# Mutating a minibinder against a DUF1993 protein

The target is a DUF1993 domain-containing protein from Alphaproteobacteria. Its binding site combines helices rich in aromatic side chains with loops that offer prolines, scattered charges and exposed backbone.

Target sequence: MTVSFFDLGVPTFLQTVRSVGVCLDKATVHCRETGTDPDELVSARLFPDMAPFFFQIECIDNYSVWGLDAIRGSVFNPPDLVGPVPFRALQARISGTEAALTNLTPEEVNAWSGKKLDMQIHTDPQKTAFVAETYLLSFLLPNFYFHAVTAYDILRAQGVPIGKRDFEGQLRSNIR

The starting minibinder has 66 residues and three helices: MEEQLARADEYGLTEKQKAAFVEYANRFVVVRGVDDPANRKPGETPEDTYRRFLKDALFFYLFLLR

The predicted pose of the binder on its target:
Amino acid sequence: MTVSFFDLGVPTFLQTVRSVGVCLDKATVHCRETGTDPDELVSARLFPDMAPFFFQIECIDNYSVWGLDAIRGSVFNPPDLVGPVPFRALQARISGTEAALTNLTPEEVNAWSGKKLDMQIHTDPQKTAFVAETYLLSFLLPNFYFHAVTAYDILRAQGVPIGKRDFEGQLRSNIR
Amino acid sequence: MEEQLARADEYGLTEKQKAAFVEYANRFVVVRGVDDPANRKPGETPEDTYRRFLKDALFFYLFLLR
């Protein structure tokens, strides 16, 4: 019995994307209860030289949906930067990320297993050599969680009453 | 460059970070081959290609380093 490439990637991203969605919903409830505008959260940051909340949300999508899409052509075709948007648009972005991940099929994604990828990631002219699995595990997932946790921590630092279990989300039980 | 520095401000980059971005972008366009005809899209002038590469440089600076 083996874990498929689909199982490593798509459900793993989905668990946390859904949890971020829950955290965003709880942020709106908190703002309503405290009489504050959720749009004040959009540019919040943990420290003056760290990226703002809206960028953390952009990166959750980029390091999951866009990152997986790059496997098809073995190339990063950068999307347009969205920039600061109202909080409701950040919620819509996360819903869109969830939908895009849900539309990926095991048949298509598992066909990428073992695919060799030579990706230009930095300004270094030498490409980074991956296979799909090492690309997912050593590049996409660490960066995805960096931004997902930072988004959680920004909300928490702003007083949103969320906890570790909100971020953990639904555990993937083997119910048949 | 001025357009991309205005975008950098929207992303909250400090003055120090913007200076680092300019240095990054200058290397990025060279390494990614901004002057290579193979990298020019149909209908682009050389200046259009350069502008597109700077846009991509800002995306990657933010995405990979921030």

Nothing here comes from an experiment: structures and effects on binding alike are computed. Each round mutates the working design, the best so far, and mutations carry forward only where stated.

## Round 1: Arg7Tyr, Glu10Arg and Tyr24Arg

What happens when charges are reshuffled across the binder's first two helices?

Prediction: The modelled interaction gets much weaker. Originally, binder Arg7 hydrogen-bonds to the backbone of target Leu81, while Glu10 and Tyr24 rest against target Pro84 and Thr123. The mutant cannot be placed reliably, so its contacts offer no explanation.

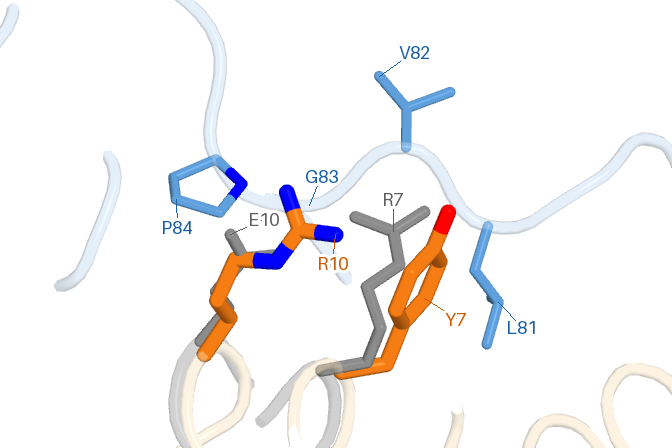
Arg7Tyr and Glu10Arg near target Leu81 and Pro84, with old side chains in gray, new ones in orange and target residues in blue. These views use one predicted model apiece and draw its polar contacts as dashes; the discussion ignores those that don't recur across predictions.

## Round 2: Arg32Ser and Phe63Asn

How do smaller polar side chains fare in helices 2 and 3?

Prediction: The pair is expected to hurt badly. Binder Phe63 lies against target Asn62, Tyr63 and Trp66, whereas asparagine reaches only the tyrosine. Serine gives up binder Arg32's hydrogen bond to the backbone of target Gln120. Either the lost ring or the shorter reach could be responsible.

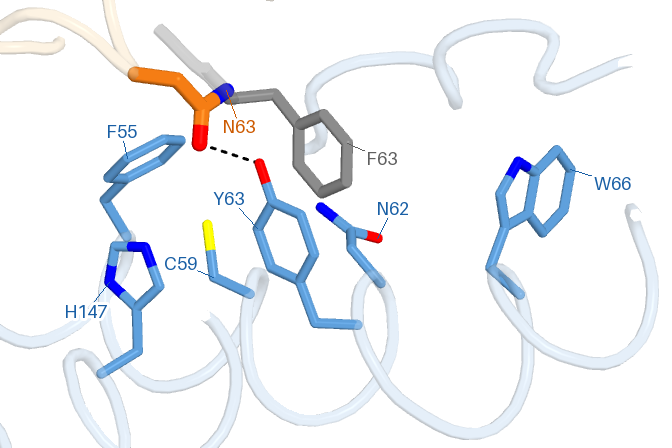
Phe63Asn beside target Asn62, Tyr63 and Trp66.

## Round 3: Asp56Glu, Leu58Met and Phe60Gln

What do more flexible side chains do in helix 3?

Prediction: Predicted binding is reduced. Binder Glu56 still meets target Pro78, but Met58 only grazes target Leu81, which the leucine sat against. Gln60 trades phenylalanine's contact with target Phe76 and Pro78 for hydrogen bonds to the backbone of target Gln120 and His122. These bonds may not repay the lost nonpolar contact.

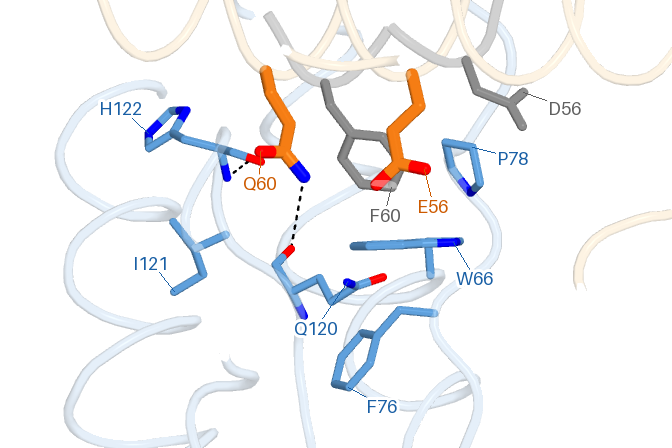
Phe60Gln and Asp56Glu with target Phe76, Pro78, Gln120 and His122.

## Round 4: Arg7Ile, Lys55Tyr and Phe60Tyr

What if helices 1 and 3 each shed a positive charge, and a phenylalanine gains a hydroxyl?

Prediction: Modelled binding drops sharply. In the working design, Lys55 forms a salt bridge with target Asp80, Arg7 holds target Leu81, and Phe60 covers target Phe76 and Pro78. Disturbing this loop at several points may be too much, but no dependable complex emerges to confirm it.

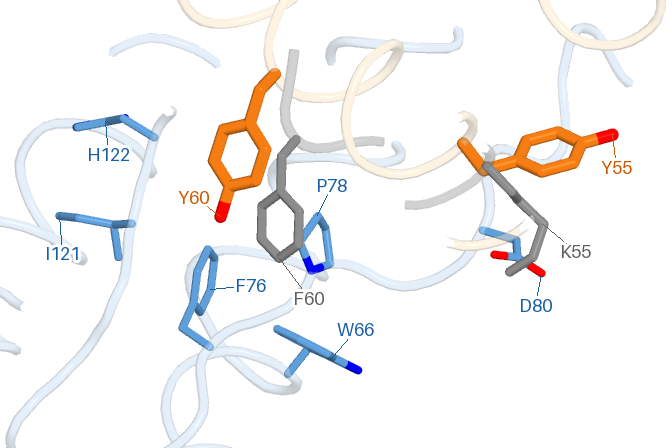
Phe60Tyr and Lys55Tyr near target Phe76, Pro78 and Asp80.

## Round 5: Gly12Glu and Arg32Thr

How does the binder respond to an acid in its first loop and a threonine in helix 2?

Prediction: Predicted binding is greatly reduced. The backbone of binder Gly12 normally hydrogen-bonds to target Arg45, and Arg32 reaches target Gln120. Glycine may allow a turn that other residues resist, though the mutant's placement is too uncertain to tell.

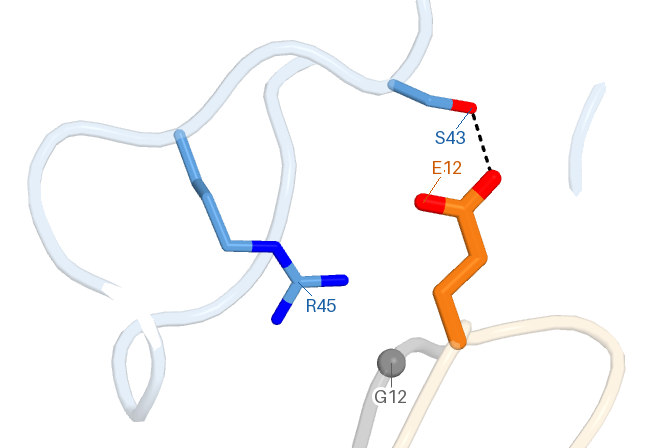
Gly12Glu next to target Ser43 and Arg45.

## Round 6: Arg27Met and Leu64Ile

Does it matter if helix 2 loses a charge and a helix 3 leucine becomes its isomer?

Prediction: The modelled interaction becomes far weaker. Binder Arg27 only brushes target Thr123, while Leu64 nestles against target Ile121 and Phe139. Isoleucine branches closer to the backbone and might fit poorly, but without a trustworthy structure the cause stays open.

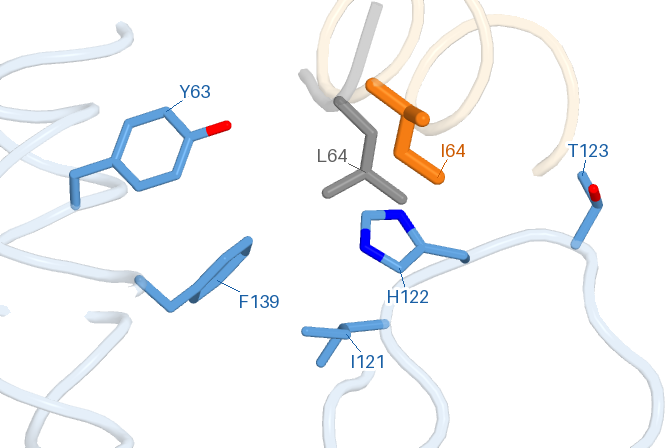
Leu64Ile among target Ile121, His122 and Phe139.

## Round 7: Asp56Asn and Arg66Tyr

What comes of removing charges from helix 3 and the binder's last side chain?

Prediction: Predicted binding is improved. Binder Arg66 makes only glancing contact, whereas Tyr66 settles against target Met50, Ala51, Pro52 and Phe55. Asn56 keeps aspartate's contact with target Pro78. A ring on a nonpolar patch is a plausible explanation, although neither mutation is tested alone. Both enter the working design.

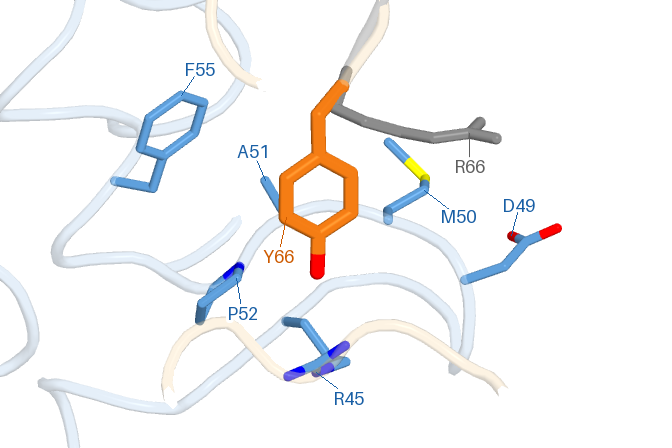
Arg66Tyr with target Met50, Ala51, Pro52 and Phe55.

## Round 8: Tyr11Leu and Arg32Tyr

What if helix 1 gives up a tyrosine and helix 2 gains one?

Prediction: This is expected to hurt a great deal. Binder Tyr11 touches target Phe54, Phe55 and Leu81, and hydrogen-bonds to target Glu58 and the backbone of Val82 and Gly83. Leucine retains only the Phe54 contact. Binder Tyr32 bonds to the target backbone from Gln120 to His122, apparently without making up the difference.

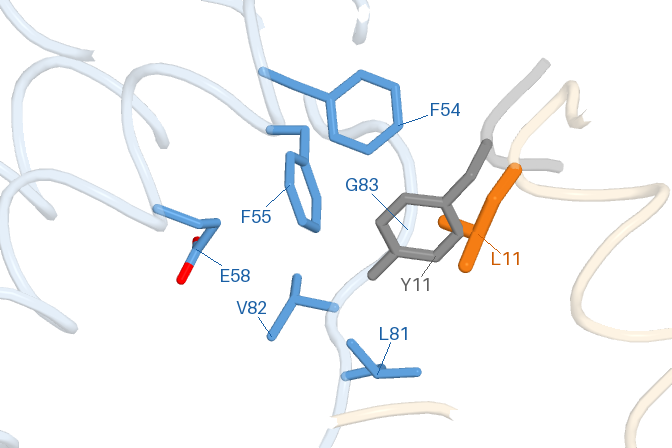
Tyr11Leu beside target Phe54, Phe55, Glu58 and Gly83.

## Round 9: Arg7Lys, Arg27Leu and Tyr66Lys

How do lysines in helix 1 and the tail combine with a leucine in helix 2?

Prediction: A much weaker modelled interaction results. Binder Lys66 hydrogen-bonds to the backbone of target Asp49 but keeps only Ala51 from the patch that tyrosine covered. Lys7 loses the backbone bond to target Leu81, while Leu27 still meets target Thr123. Uncovering the nonpolar patch probably contributes.

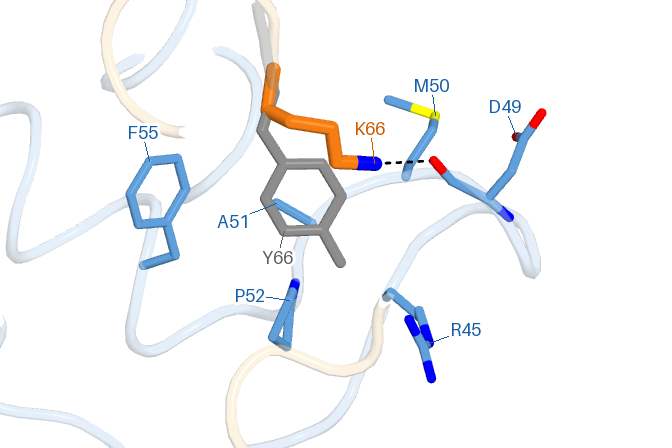
Tyr66Lys near target Asp49, Ala51 and Phe55.

## Round 10: Gln17Ala and Leu62Ile

What follows from trimming a side chain in helix 2 and moving a branch in helix 3?

Prediction: Predicted binding falls steeply. Alanine cannot make binder Gln17's hydrogen bond to the backbone of target Asp49, and Ile62 keeps target Phe55 but loses Leu81. The bond from binder Gly12 to target Arg45 also disappears, suggesting that the disturbance spreads.

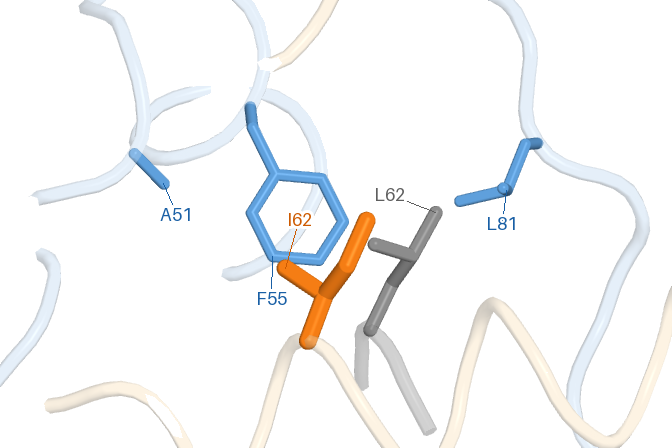
Leu62Ile with target Ala51, Phe55 and Leu81.

## Round 11: Tyr11Phe and Phe59Val

What is the effect of taking a hydroxyl from helix 1 and a ring from helix 3?

Prediction: The modelled interaction gets weaker. Binder Phe11 preserves the ring contacts but loses the hydrogen bonds to target Glu58, Val82 and Gly83. Val59 stays against target Pro78, Pro79 and Leu81 yet falls short of Trp66. Both losses may matter.

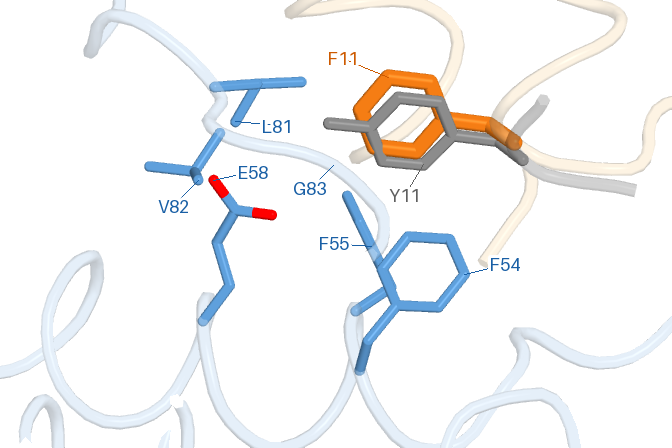
Tyr11Phe beside target Glu58, Val82 and Gly83.

## Round 12: Arg32Gln and Phe59Leu

How do mid-sized replacements behave in helices 2 and 3?

Prediction: They are expected to hurt severely. Binder Gln32 lacks arginine's backbone bond to target Gln120, and nearby Arg27 and Val31 slip off target Thr123. Leu59, like valine, misses target Trp66. Reach may matter at both positions.

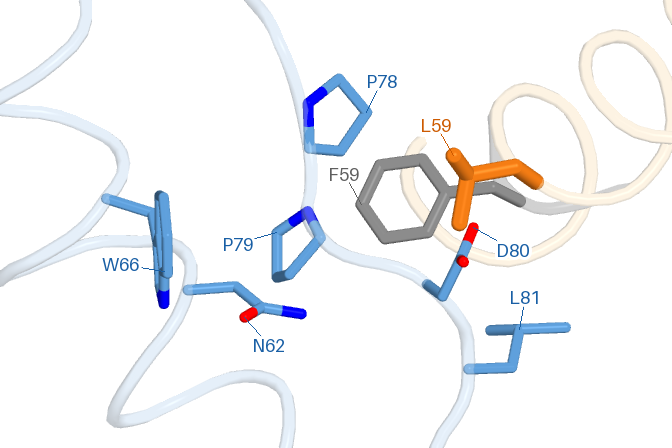
Phe59Leu near target Trp66, Pro78, Pro79 and Leu81.

## Round 13: Arg7Phe and Leu64Phe

What do extra aromatic rings bring to helices 1 and 3?

Prediction: Predicted binding is reduced. Binder Phe7 touches target Leu81 without arginine's hydrogen bond. Phe64 meets the same target residues as leucine: Ile121, His122 and Phe139. Elsewhere, binder Phe60 loses target Phe76, and Tyr66 loses target Met50 and Ala51, so the added bulk may shift the fit.

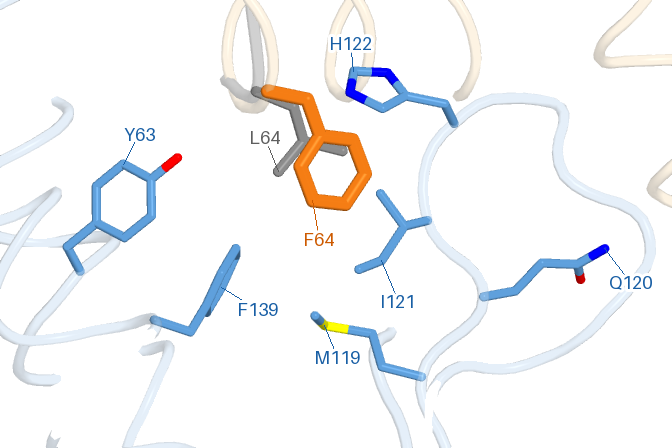
Leu64Phe among target Ile121, His122 and Phe139.

## Round 14: Glu10Tyr and Phe59Leu

What happens when the helix 3 leucine is paired with a new tyrosine in helix 1?

Prediction: The combination is expected to hurt. Binder Tyr10 makes fuller contact with target Pro84 than glutamate does. Leu59, however, lies against target Asp80 and Leu81, leaving Trp66, Pro78 and Pro79. Binder Arg7 also lets go of target Leu81, and these losses seem to outweigh the gain.

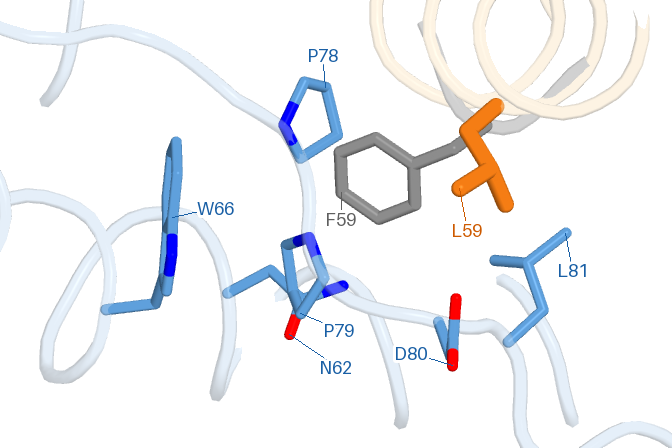
Phe59Leu with target Trp66, Asp80 and Leu81.

## Round 15: Tyr11His, Leu64Lys and Tyr66Phe

How does the design take to different rings in helix 1 and the tail, plus a charge in helix 3?

Prediction: Modelled binding is far weaker. The mutant has no reliable bound arrangement to inspect. Binder Lys64 would put a charge where leucine meets the nonpolar target Ile121 and Phe139, and His11 may not reproduce tyrosine's hydrogen bonds, but both ideas are conjecture.

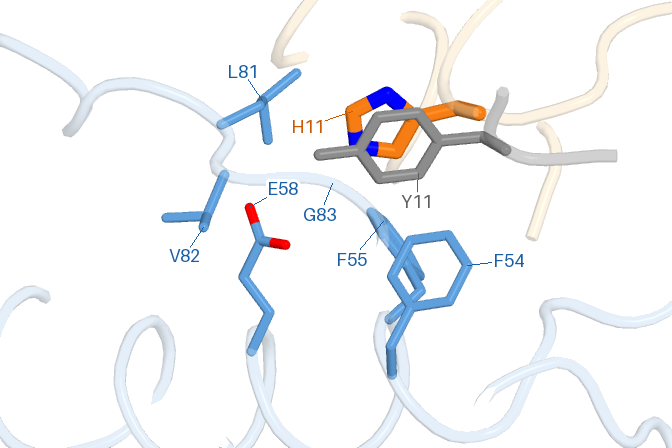
Tyr11His near target Phe54, Phe55 and Glu58.

## Round 16: Arg7Lys, Tyr50Lys and Leu65Phe

What about lysines in helices 1 and 3, with a phenylalanine at the end of helix 3?

Prediction: The modelled interaction gets stronger. Binder Lys7 leans on target Leu81 without arginine's hydrogen bond, position 50 stays off the interface, and Phe65 touches target His122 less than leucine does. These contacts do not explain the gain. It may be indirect, since binder Tyr11 now sits against target Glu58 and Phe63 reaches target Phe139. All three mutations join the working design.

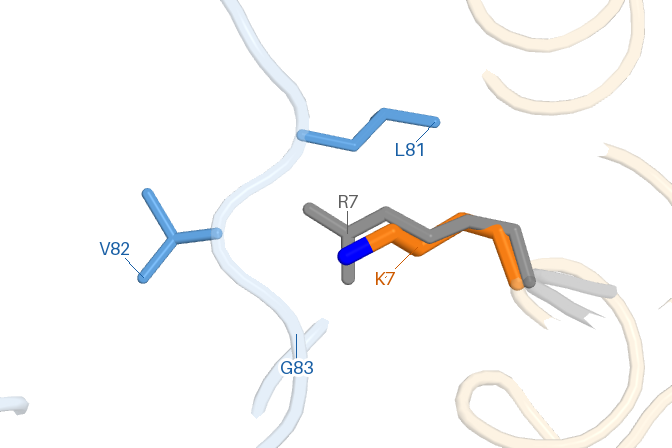
Arg7Lys beside target Leu81, Val82 and Gly83.

## Round 17: Arg27Pro and Phe63Tyr

What do a proline in helix 2 and a hydroxyl in helix 3 change?

Prediction: Predicted binding is reduced. The binder's new Tyr63 hydrogen-bonds to target Glu58 and Asn62 but loses target Trp66 and Phe139. Pro27 gives up a faint contact with target Thr123. Proline often distorts helices, and burying a hydroxyl costs its bonds to water, so either mutation could be responsible.

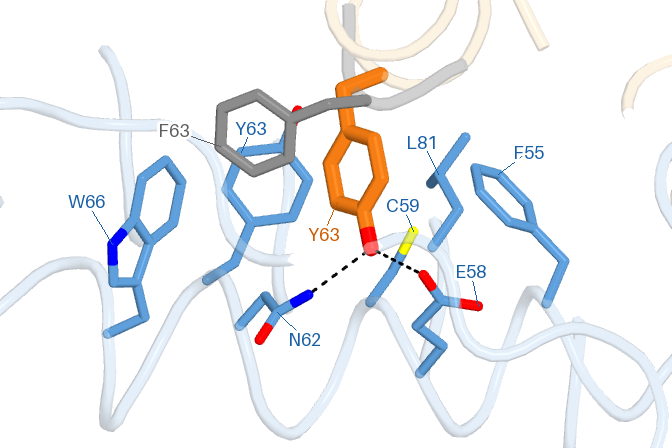
Phe63Tyr with target Glu58, Asn62, Tyr63 and Trp66.

## Round 18: Gly12Asp, Arg32Leu and Phe65Leu

How does an aspartate in the first loop fare alongside leucines in helices 2 and 3?

Prediction: These mutations are expected to hurt greatly. Binder Asp12 keeps the backbone bond to target Arg45 and adds a salt bridge, but Leu32 loses arginine's hydrogen bonds to target Gln120. Leu65 drops a light touch on target His122, and binder Phe59 and Phe60 lose target Trp66 and Phe76. The salt bridge apparently cannot compensate.

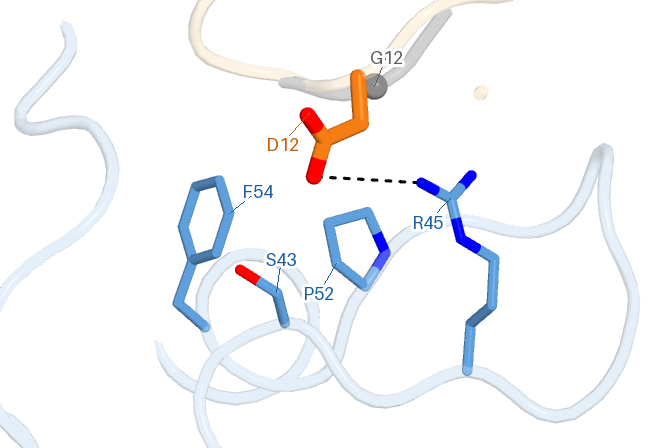
Gly12Asp near target Arg45, Pro52 and Phe54.

## The final design

The best design comes from round 16 and carries Arg7Lys, Tyr50Lys, Asp56Asn, Leu65Phe and Arg66Tyr. Its predicted binding is much improved over the start, and its interface is modelled with confidence.

Final sequence: MEEQLAKADEYGLTEKQKAAFVEYANRFVVVRGVDDPANRKPGETPEDTKRRFLKNALFFYLFLFY

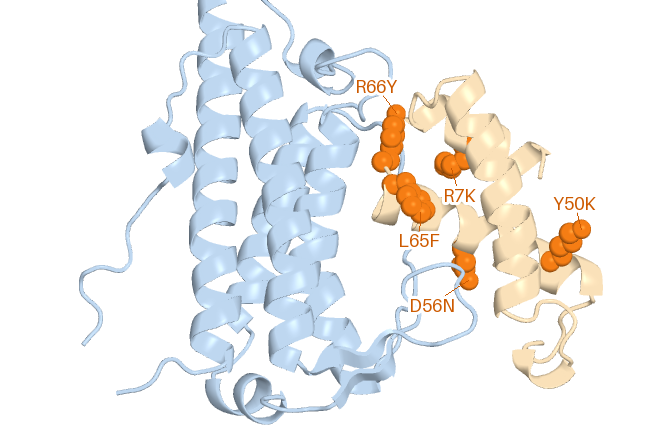
The final complex, with the target in pale blue, the binder in pale orange and side chains that differ from the start as orange spheres.

## What this target wants from a binder

Because the mutations come in groups, preferences at single positions are inferences. The predictions favor a nonpolar face on binder helix 3: Phe59, Phe60 and Phe63 against the target's aromatic residues and prolines, Leu58 and Leu62 against target Leu81, and Leu64 against target Ile121 and Phe139. A tyrosine at binder position 66 extends that face to the patch around target Pro52.

Around this core, they favor specific polar links. Binder Tyr11 supplies a ring for target Phe54 and Phe55 and a hydroxyl for target Glu58. Binder Gly12 bonds to target Arg45, Gln17 to target Asp49, the long Arg32 to target Gln120, and Lys55 to target Asp80.

The predictions argue against shrinking the core rings or making them polar, swapping the core leucines even for isoleucine, and replacing binder Tyr11, Gly12 or Arg32. They favor covering more of the target's nonpolar surface while keeping these anchors, over trading any of them for a new hydrogen bond or salt bridge.